Researcher: This thioesterase site mixes hydrophobic side chains with charged ones, across strands, loops and a bit of helix. How can a nanobody cover the greasy parts while satisfying the polar groups beside them?

The target sequence is: MGFEVDAGGIGEARVSLNCGSHLHNPMQRVHGGAIAALADAAMGIAFGRTLLDNEDFSTIEMKVNYLRPVKDGVITAEASVLERGLRIGFVECTIRNAKGKRVATGTCTCTVISN

The starting nanobody, numbered sequentially rather than by an antibody scheme, is: QVQLVESGGGLVQAGGSLRLSCAASGSISSNYIMGWYRQAPGKQRELVAAILSNDKTDYADSVKGRFTLSRDNAKNTVYLQMNSLKPEDTAVYYCNVRYGGSYWGQGTQVTVSS

Here is the predicted structure of the unmutated complex.
Amino acid sequence: MGFEVDAGGIGEARVSLNCGSHLHNPMQRVHGGAIAALADAAMGIAFGRTLLDNEDFSTIEMKVNYLRPVKDGVITAEASVLERGLRIGFVECTIRNAKGKRVATGTCTCTVISN
Amino acid sequence: QVQLVESGGGLVQAGGSLRLSCAASGSISSNYIMGWYRQAPGKQRELVAAILSNDKTDYADSVKGRFTLSRDNAKNTVYLQMNSLKPEDTAVYYCNVRYGGSYWGQGTQVTVSS
Repeated sequence: MGFEVDAGGIGEARVSLNCGSHLHNPMQRVHGGAIAALADAAMGIAFGRTLLDNEDFSTIEMKVNYLRPVKDGVITAEASVLERGLRIGFVECTIRNAKGKRVATGTCTCTVISN
Repeated sequence: QVQLVESGGGLVQAGGSLRLSCAASGSISSNYIMGWYRQAPGKQRELVAAILSNDKTDYADSVKGRFTLSRDNAKNTVYLQMNSLKPEDTAVYYCNVRYGGSYWGQGTQVTVSS
């Protein structure tokens, strides 16, 4: 499944997934792992956009809350960096369906790696 | 709690300049992201410019070369110098600070007449 990444600013990301492509898997809702992967991608891109040229990062911890089932259609994750310290960052994410309903939320803690 | 005060908006002719300021008060450290967003009627709020405490900056493509973000860390204040203004820059401009949470100002109107 391809994630579509919109252009975004420093410490932000919007990433979409078209769940209609799961017509080849009609016996299941969209798996929680796919929703978590979308959240992780959005939060990682948002945090990566805060890095200086000599920096990299790793995600230490991620939590996802699944709030509404997803069968098909586009879901969109919007991530925002809430804290960007020297060594530690904190990111939040909300995933909404095409009707604007919240289907999941996520948070993560990232560590900055200097080279 | 972080409180934000925007100022400097107003009416200006196309080609003119304005300087917006946003002062943050309350408990804030050096780990923040500050910036400006704008929202025209019927449109979604969009990023204009932002700066991290480490001086990394980002500008929307539509404002690059015309707008300059700067800051005064002693006053916890960011400034947006807007030059060569166009009618499409007309919007409410909101200051945003991300520091343990996301905080928004009440907005300041910028109107660019042709």

Modeller: Every structure and binding effect here is computed, not measured. Each variant is compared with the incumbent, the best design so far.

Researcher: Take N31D with D58F. In CDR1, N31 hydrogen-bonds to target E83 and touches G85; in CDR2, D58 rests on target I10 and bonds to its backbone.

Modeller: The variant underperforms in silico, with no reliable pose, and is dropped. Aspartate may repel E83, and phenylalanine cannot make the side-chain hydrogen bond, but the effects are inseparable.

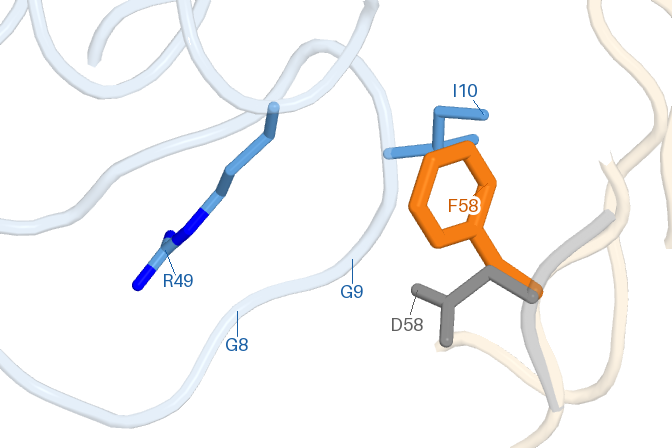
D58F on the earlier pose near target G9 and I10, with old side chains gray, new ones orange and target residues blue throughout. The close-ups each come from a single predicted structure, whose polar contacts are dashed; some don't hold up in repeat predictions, and the text doesn't count them.

Researcher: What about R98T? This CDR3 arginine bonds to the backbone of target I10 and G11 and forms a salt bridge with E12.

Modeller: Predicted affinity falls and the placement becomes uncertain, so R98 stays. Threonine is probably too short to reach those partners.

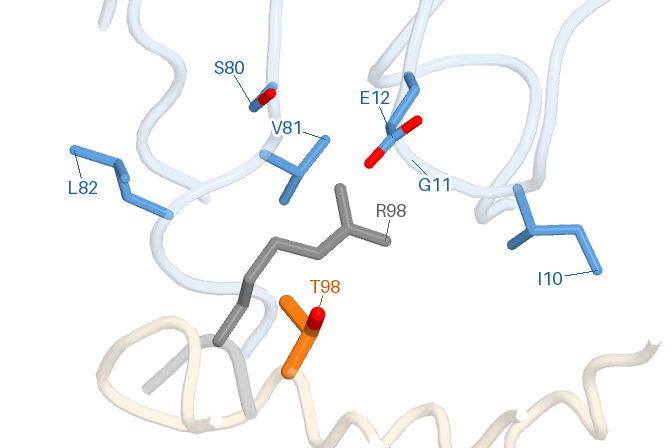
R98T near target I10, G11 and E12.

Researcher: Next door, Y99 only grazes target L82 and E83. What does Y99H do?

Modeller: It outperforms in silico and becomes the incumbent. H99 makes a backbone-to-backbone hydrogen bond with L82, perhaps because the smaller ring lets the loop settle against that strand.

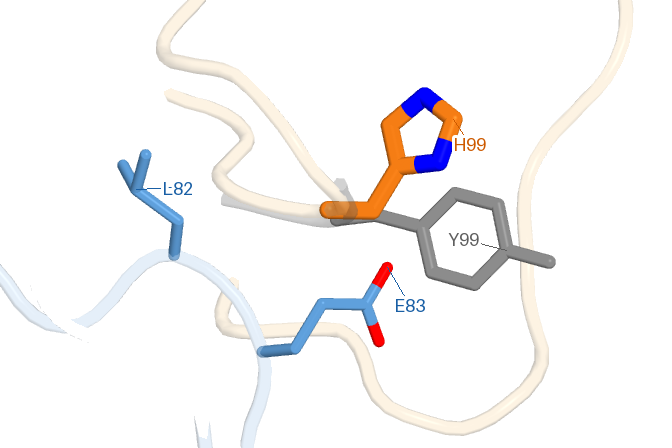
Y99H beside target L82 and E83.

Researcher: And R98D? The arginine now bonds to target S80 and the I10 and G11 backbone, and leans on L82.

Modeller: Predicted affinity falls sharply, with no dependable pose, and R98 is retained. Like threonine, aspartate lacks the reach, and it may also repel target E12.

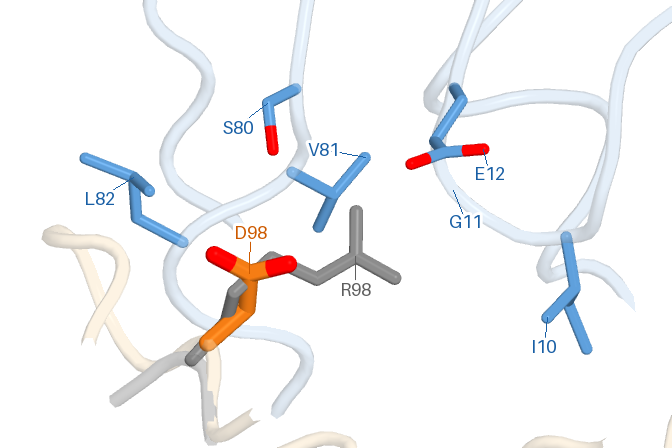
R98D on the earlier pose, near target G11, E12 and S80.

Researcher: Consider N31G. N31 currently lies against target R84 and G85, with a main-chain hydrogen bond to R84.

Modeller: The replacement is predicted to be beneficial and is kept. That bond survives while the side-chain packing goes, suggesting that the backbone is what matters here.

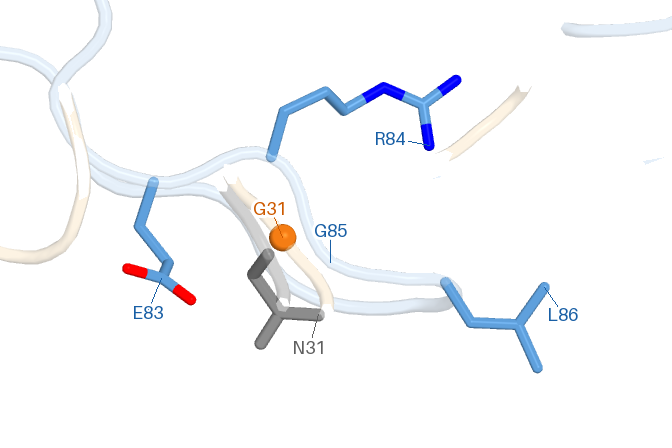
N31G beside target E83, R84 and G85.

Researcher: S53 in CDR2 just brushes target R84. How does S53E fare?

Modeller: It underperforms badly in silico, without a trustworthy pose, and is discarded. An opposite charge nearby guarantees no salt bridge; the contacts leave this loss unexplained.

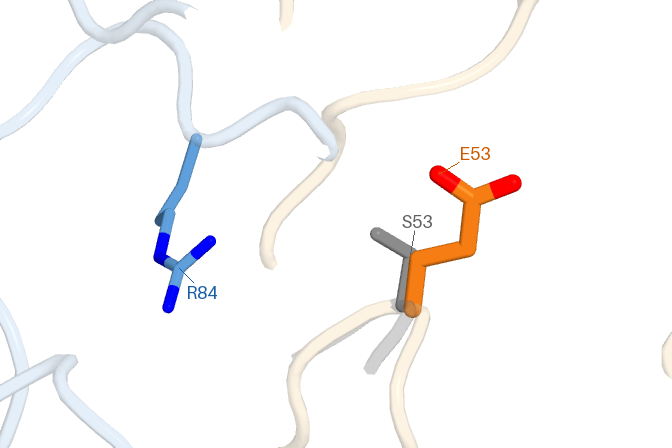
S53E near target R84.

Researcher: Now L52Y with G100W. The binder's L52 sits against target I10 and T50, while G100 bonds through its backbone to target L82 and E83.

Modeller: The pair is predicted to be strongly deleterious and is rejected. No convincing pose emerges. Either aromatic ring could crowd a close-fitting spot.

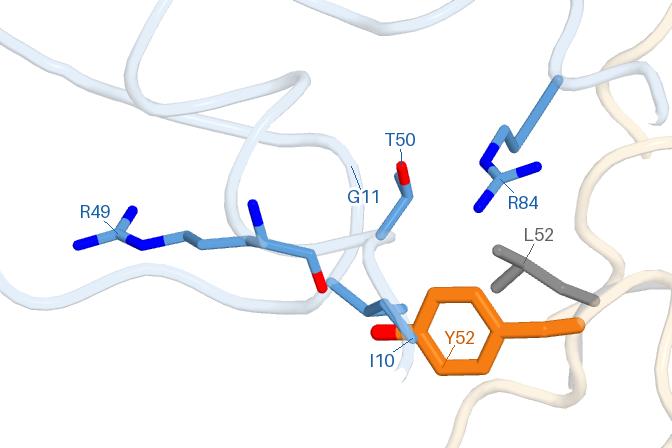
L52Y on the earlier pose, near target I10, T50 and R84.

Researcher: What of N54Q in CDR2, where the asparagine touches the target's L52?

Modeller: Predicted affinity rises, giving a new incumbent. Q54 keeps that contact and adds hydrogen bonds to the backbone of target R84 and G85, although binder K56 loses contact with target T50. The extra methylene probably brings the amide within reach.

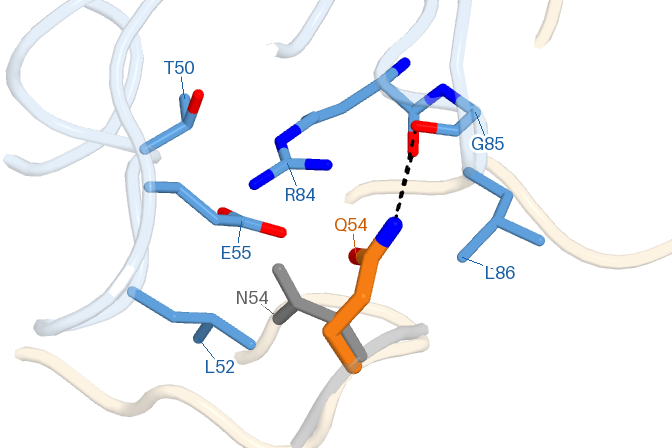
N54Q among target L52, R84 and G85.

Researcher: Suppose D58E and H99R come together. D58 bonds to the backbone of target I10, and H99 to that of target L82.

Modeller: They underperform heavily in silico, leaving the pose unresolved, and neither is kept. Both side chains are longer and might disturb those bonds, but either could be responsible.

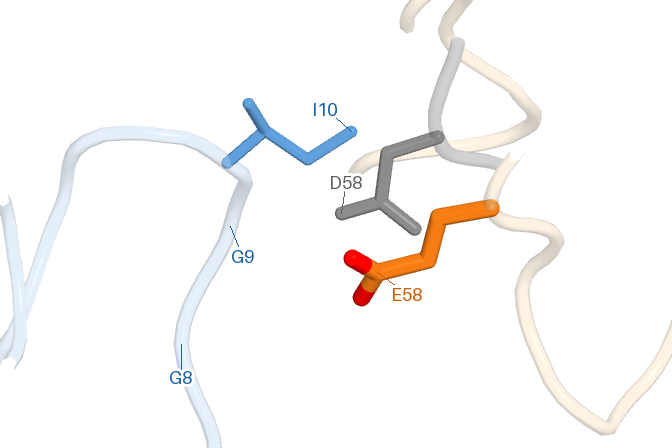
D58E near target G8, G9 and I10.

Researcher: How about L52V with D58M? Binder L52 contacts target I10, T50 and R84, and D58 still holds the I10 backbone.

Modeller: Predicted affinity drops steeply, so the incumbent stands. The pose shifts: V52 touches only I10, and M58 meets I10 and T50 without the hydrogen bond. CDR1 gains contacts, but framework residues Y37 and L47 lose target E12 and G9, respectively. Those losses may outweigh the new packing.

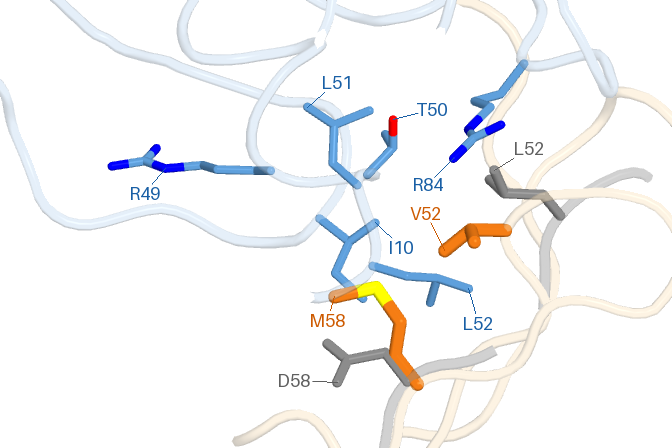
L52V and D58M near target I10 and T50, with the old binder laid onto the new pose.

Researcher: G31 has its backbone bond to target R84. What happens with G31Y?

Modeller: It is predicted to be highly deleterious, and glycine stays. Tyrosine lies against target R84, G85 and L86, but the binder moves: its L52 leaves target I10 and T50, and Q54 loses its bond to R84. The ring seems to pry CDR2 out of place.

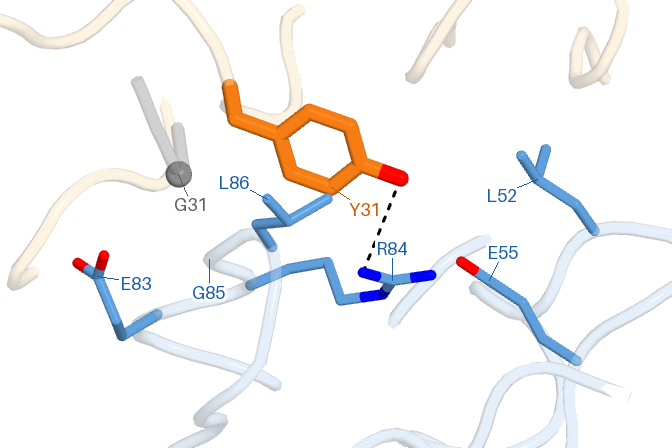
G31Y beside target R84, G85 and L86.

Researcher: And S102N, where the CDR3 serine skims target L82?

Modeller: That is predicted to be neutral and is not adopted. Asparagine only grazes target S80 and L82, probably too lightly to matter.

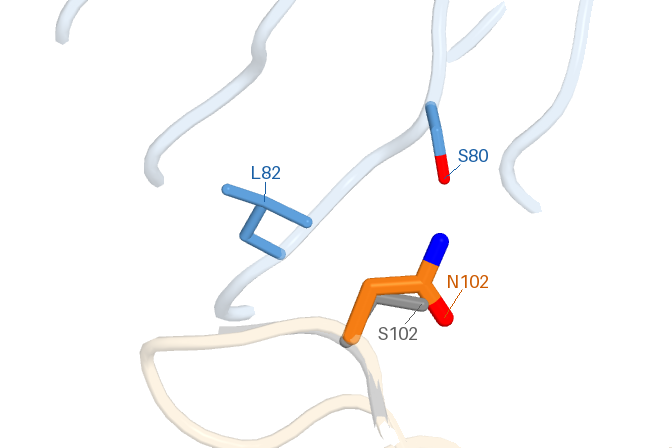
S102N near target S80 and L82.

Researcher: Take G101L with S102G. Both original residues have only slight contact with target L82.

Modeller: The variant falls far behind in silico, has no credible pose and is set aside. Such light contacts do not explain it, though moving the glycine might reshape CDR3.

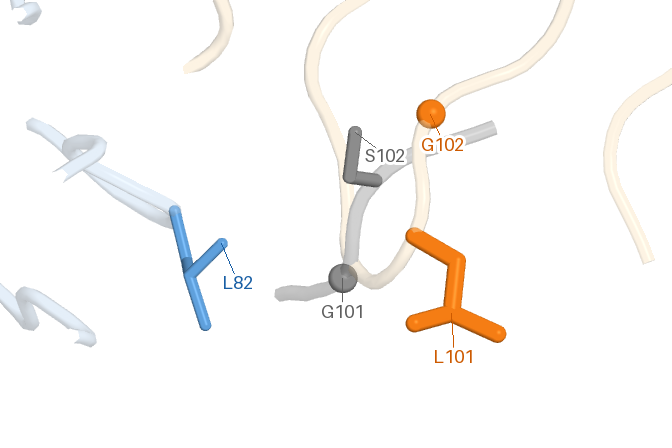
G101L and S102G near target L82.

Researcher: In CDR1, S30 lightly touches target E83. What does S30D bring?

Modeller: Predicted affinity is essentially unchanged, so serine remains. Aspartate is similarly peripheral, which may explain the tolerance, although binder Q54 loses its bond to target G85.

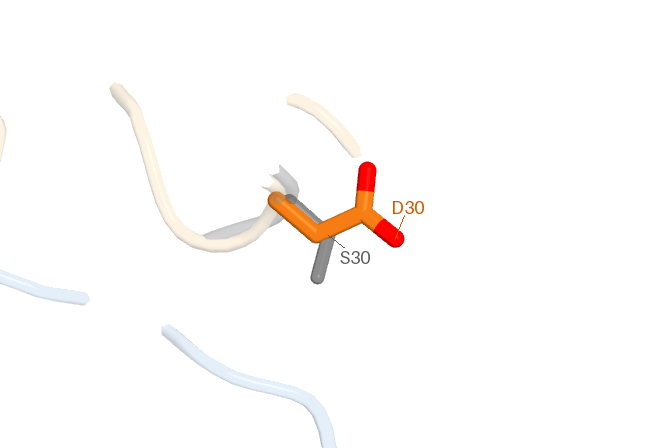
S30D, with no target residue close enough to draw.

Researcher: What about L52I, given the binder leucine's contacts with target I10, T50 and R84?

Modeller: It underperforms severely in silico, with no settled pose, and leucine stays. Isoleucine branches nearer the backbone, but the contacts offer no explanation.

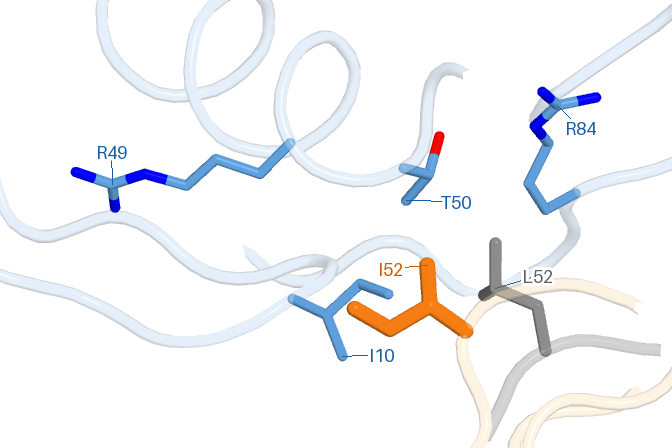
L52I on the earlier pose, near target I10, T50 and R84.

Researcher: And L52I together with H99S? The leucine has those same partners, and H99 has its backbone bond to target L82.

Modeller: This pair outperforms the incumbent in silico and replaces it. I52 contacts I10 and T50, and S99 keeps the backbone bond. Binder S29 and G31 gain hydrogen bonds to target E83, and Q54 now rests on R84. Since L52I alone fares poorly, its effect appears to depend on position 99, perhaps through a subtle reseating. H99S has no solo comparison.

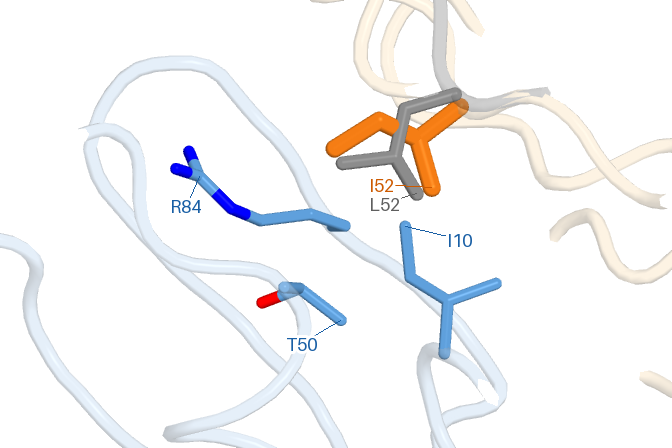
L52I near target I10, T50 and R84.

Researcher: Consider Q54E. The glutamine lies against target L52 and R84 and bonds to the R84 backbone.

Modeller: Predicted affinity plunges and no pose is well supported, so Q54 is retained. Glutamate has the same reach but lacks the amide's hydrogen-bond donor, which a backbone carbonyl would need.

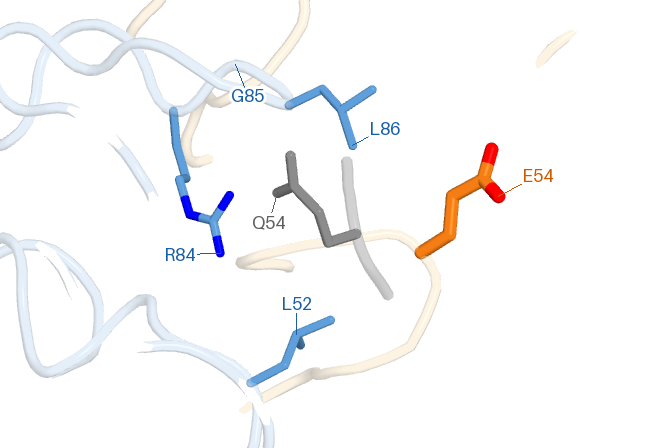
Q54E on the earlier pose, near target L52, R84 and G85.

Researcher: What about S30D with D55G in CDR2? Neither binder residue now contacts the target consistently.

Modeller: The combination is predicted to be beneficial and is kept. Neither new residue makes steady contact, so the interface does not explain the gain. S30D was neutral on an earlier incumbent, hinting at a loop or charge effect from D55G, but that replacement is not isolated.

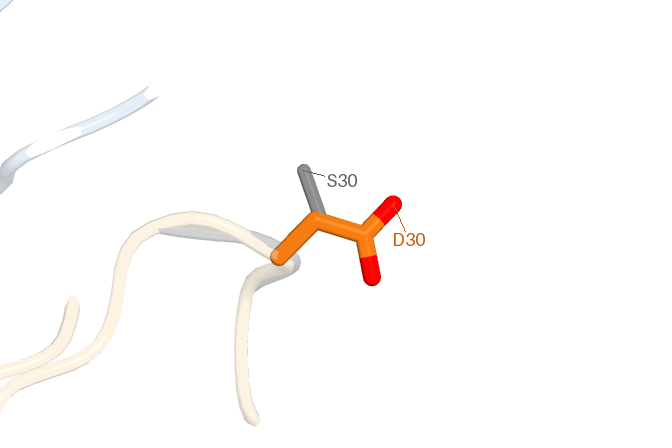
S30D, with no target residue near enough to be shown.

Researcher: Which design is best overall?

Modeller: That last variant, which carries S30D, N31G, L52I, N54Q, D55G and Y99S relative to the start. It far outperforms the starting nanobody in silico, and its interface is predicted with confidence.

Its sequence is: QVQLVESGGGLVQAGGSLRLSCAASGSISDGYIMGWYRQAPGKQRELVAAIISQGKTDYADSVKGRFTLSRDNAKNTVYLQMNSLKPEDTAVYYCNVRSGGSYWGQGTQVTVSS

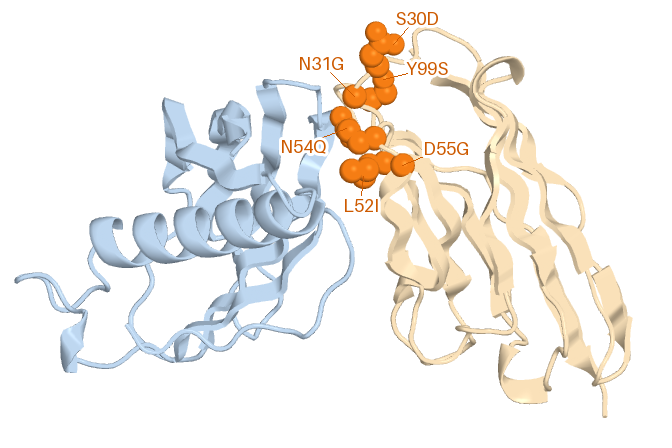
The final complex, with the target pale blue, the binder pale orange and side chains that differ from the start as orange spheres.

Researcher: So what does this target want from a binder?

Modeller: The predictions favor hydrogen bonds to its backbone, supported by compact hydrophobic packing. Along target L82 to R84, they favor small binder residues that bond through their main chain: G31, S99 and G100. The long, basic R98 reaches target G11 and S80, and the neutral amide of Q54 reaches the R84 backbone.

Around target I10 and T50, the preference is for an aliphatic residue at binder position 52, with isoleucine favored only alongside S99. D58 holds the I10 backbone, though its replacements all come in pairs. Binder K56 bonds to the backbone of target R49 and L51, while S29, I33, Y37 and L47 meet target E83, V81, E12 and G9, respectively.

The predictions argue against a bulky ring at binder position 31, glutamate at 53 or 54, a short side chain at 98, and extra packing bought at the cost of existing hydrogen bonds.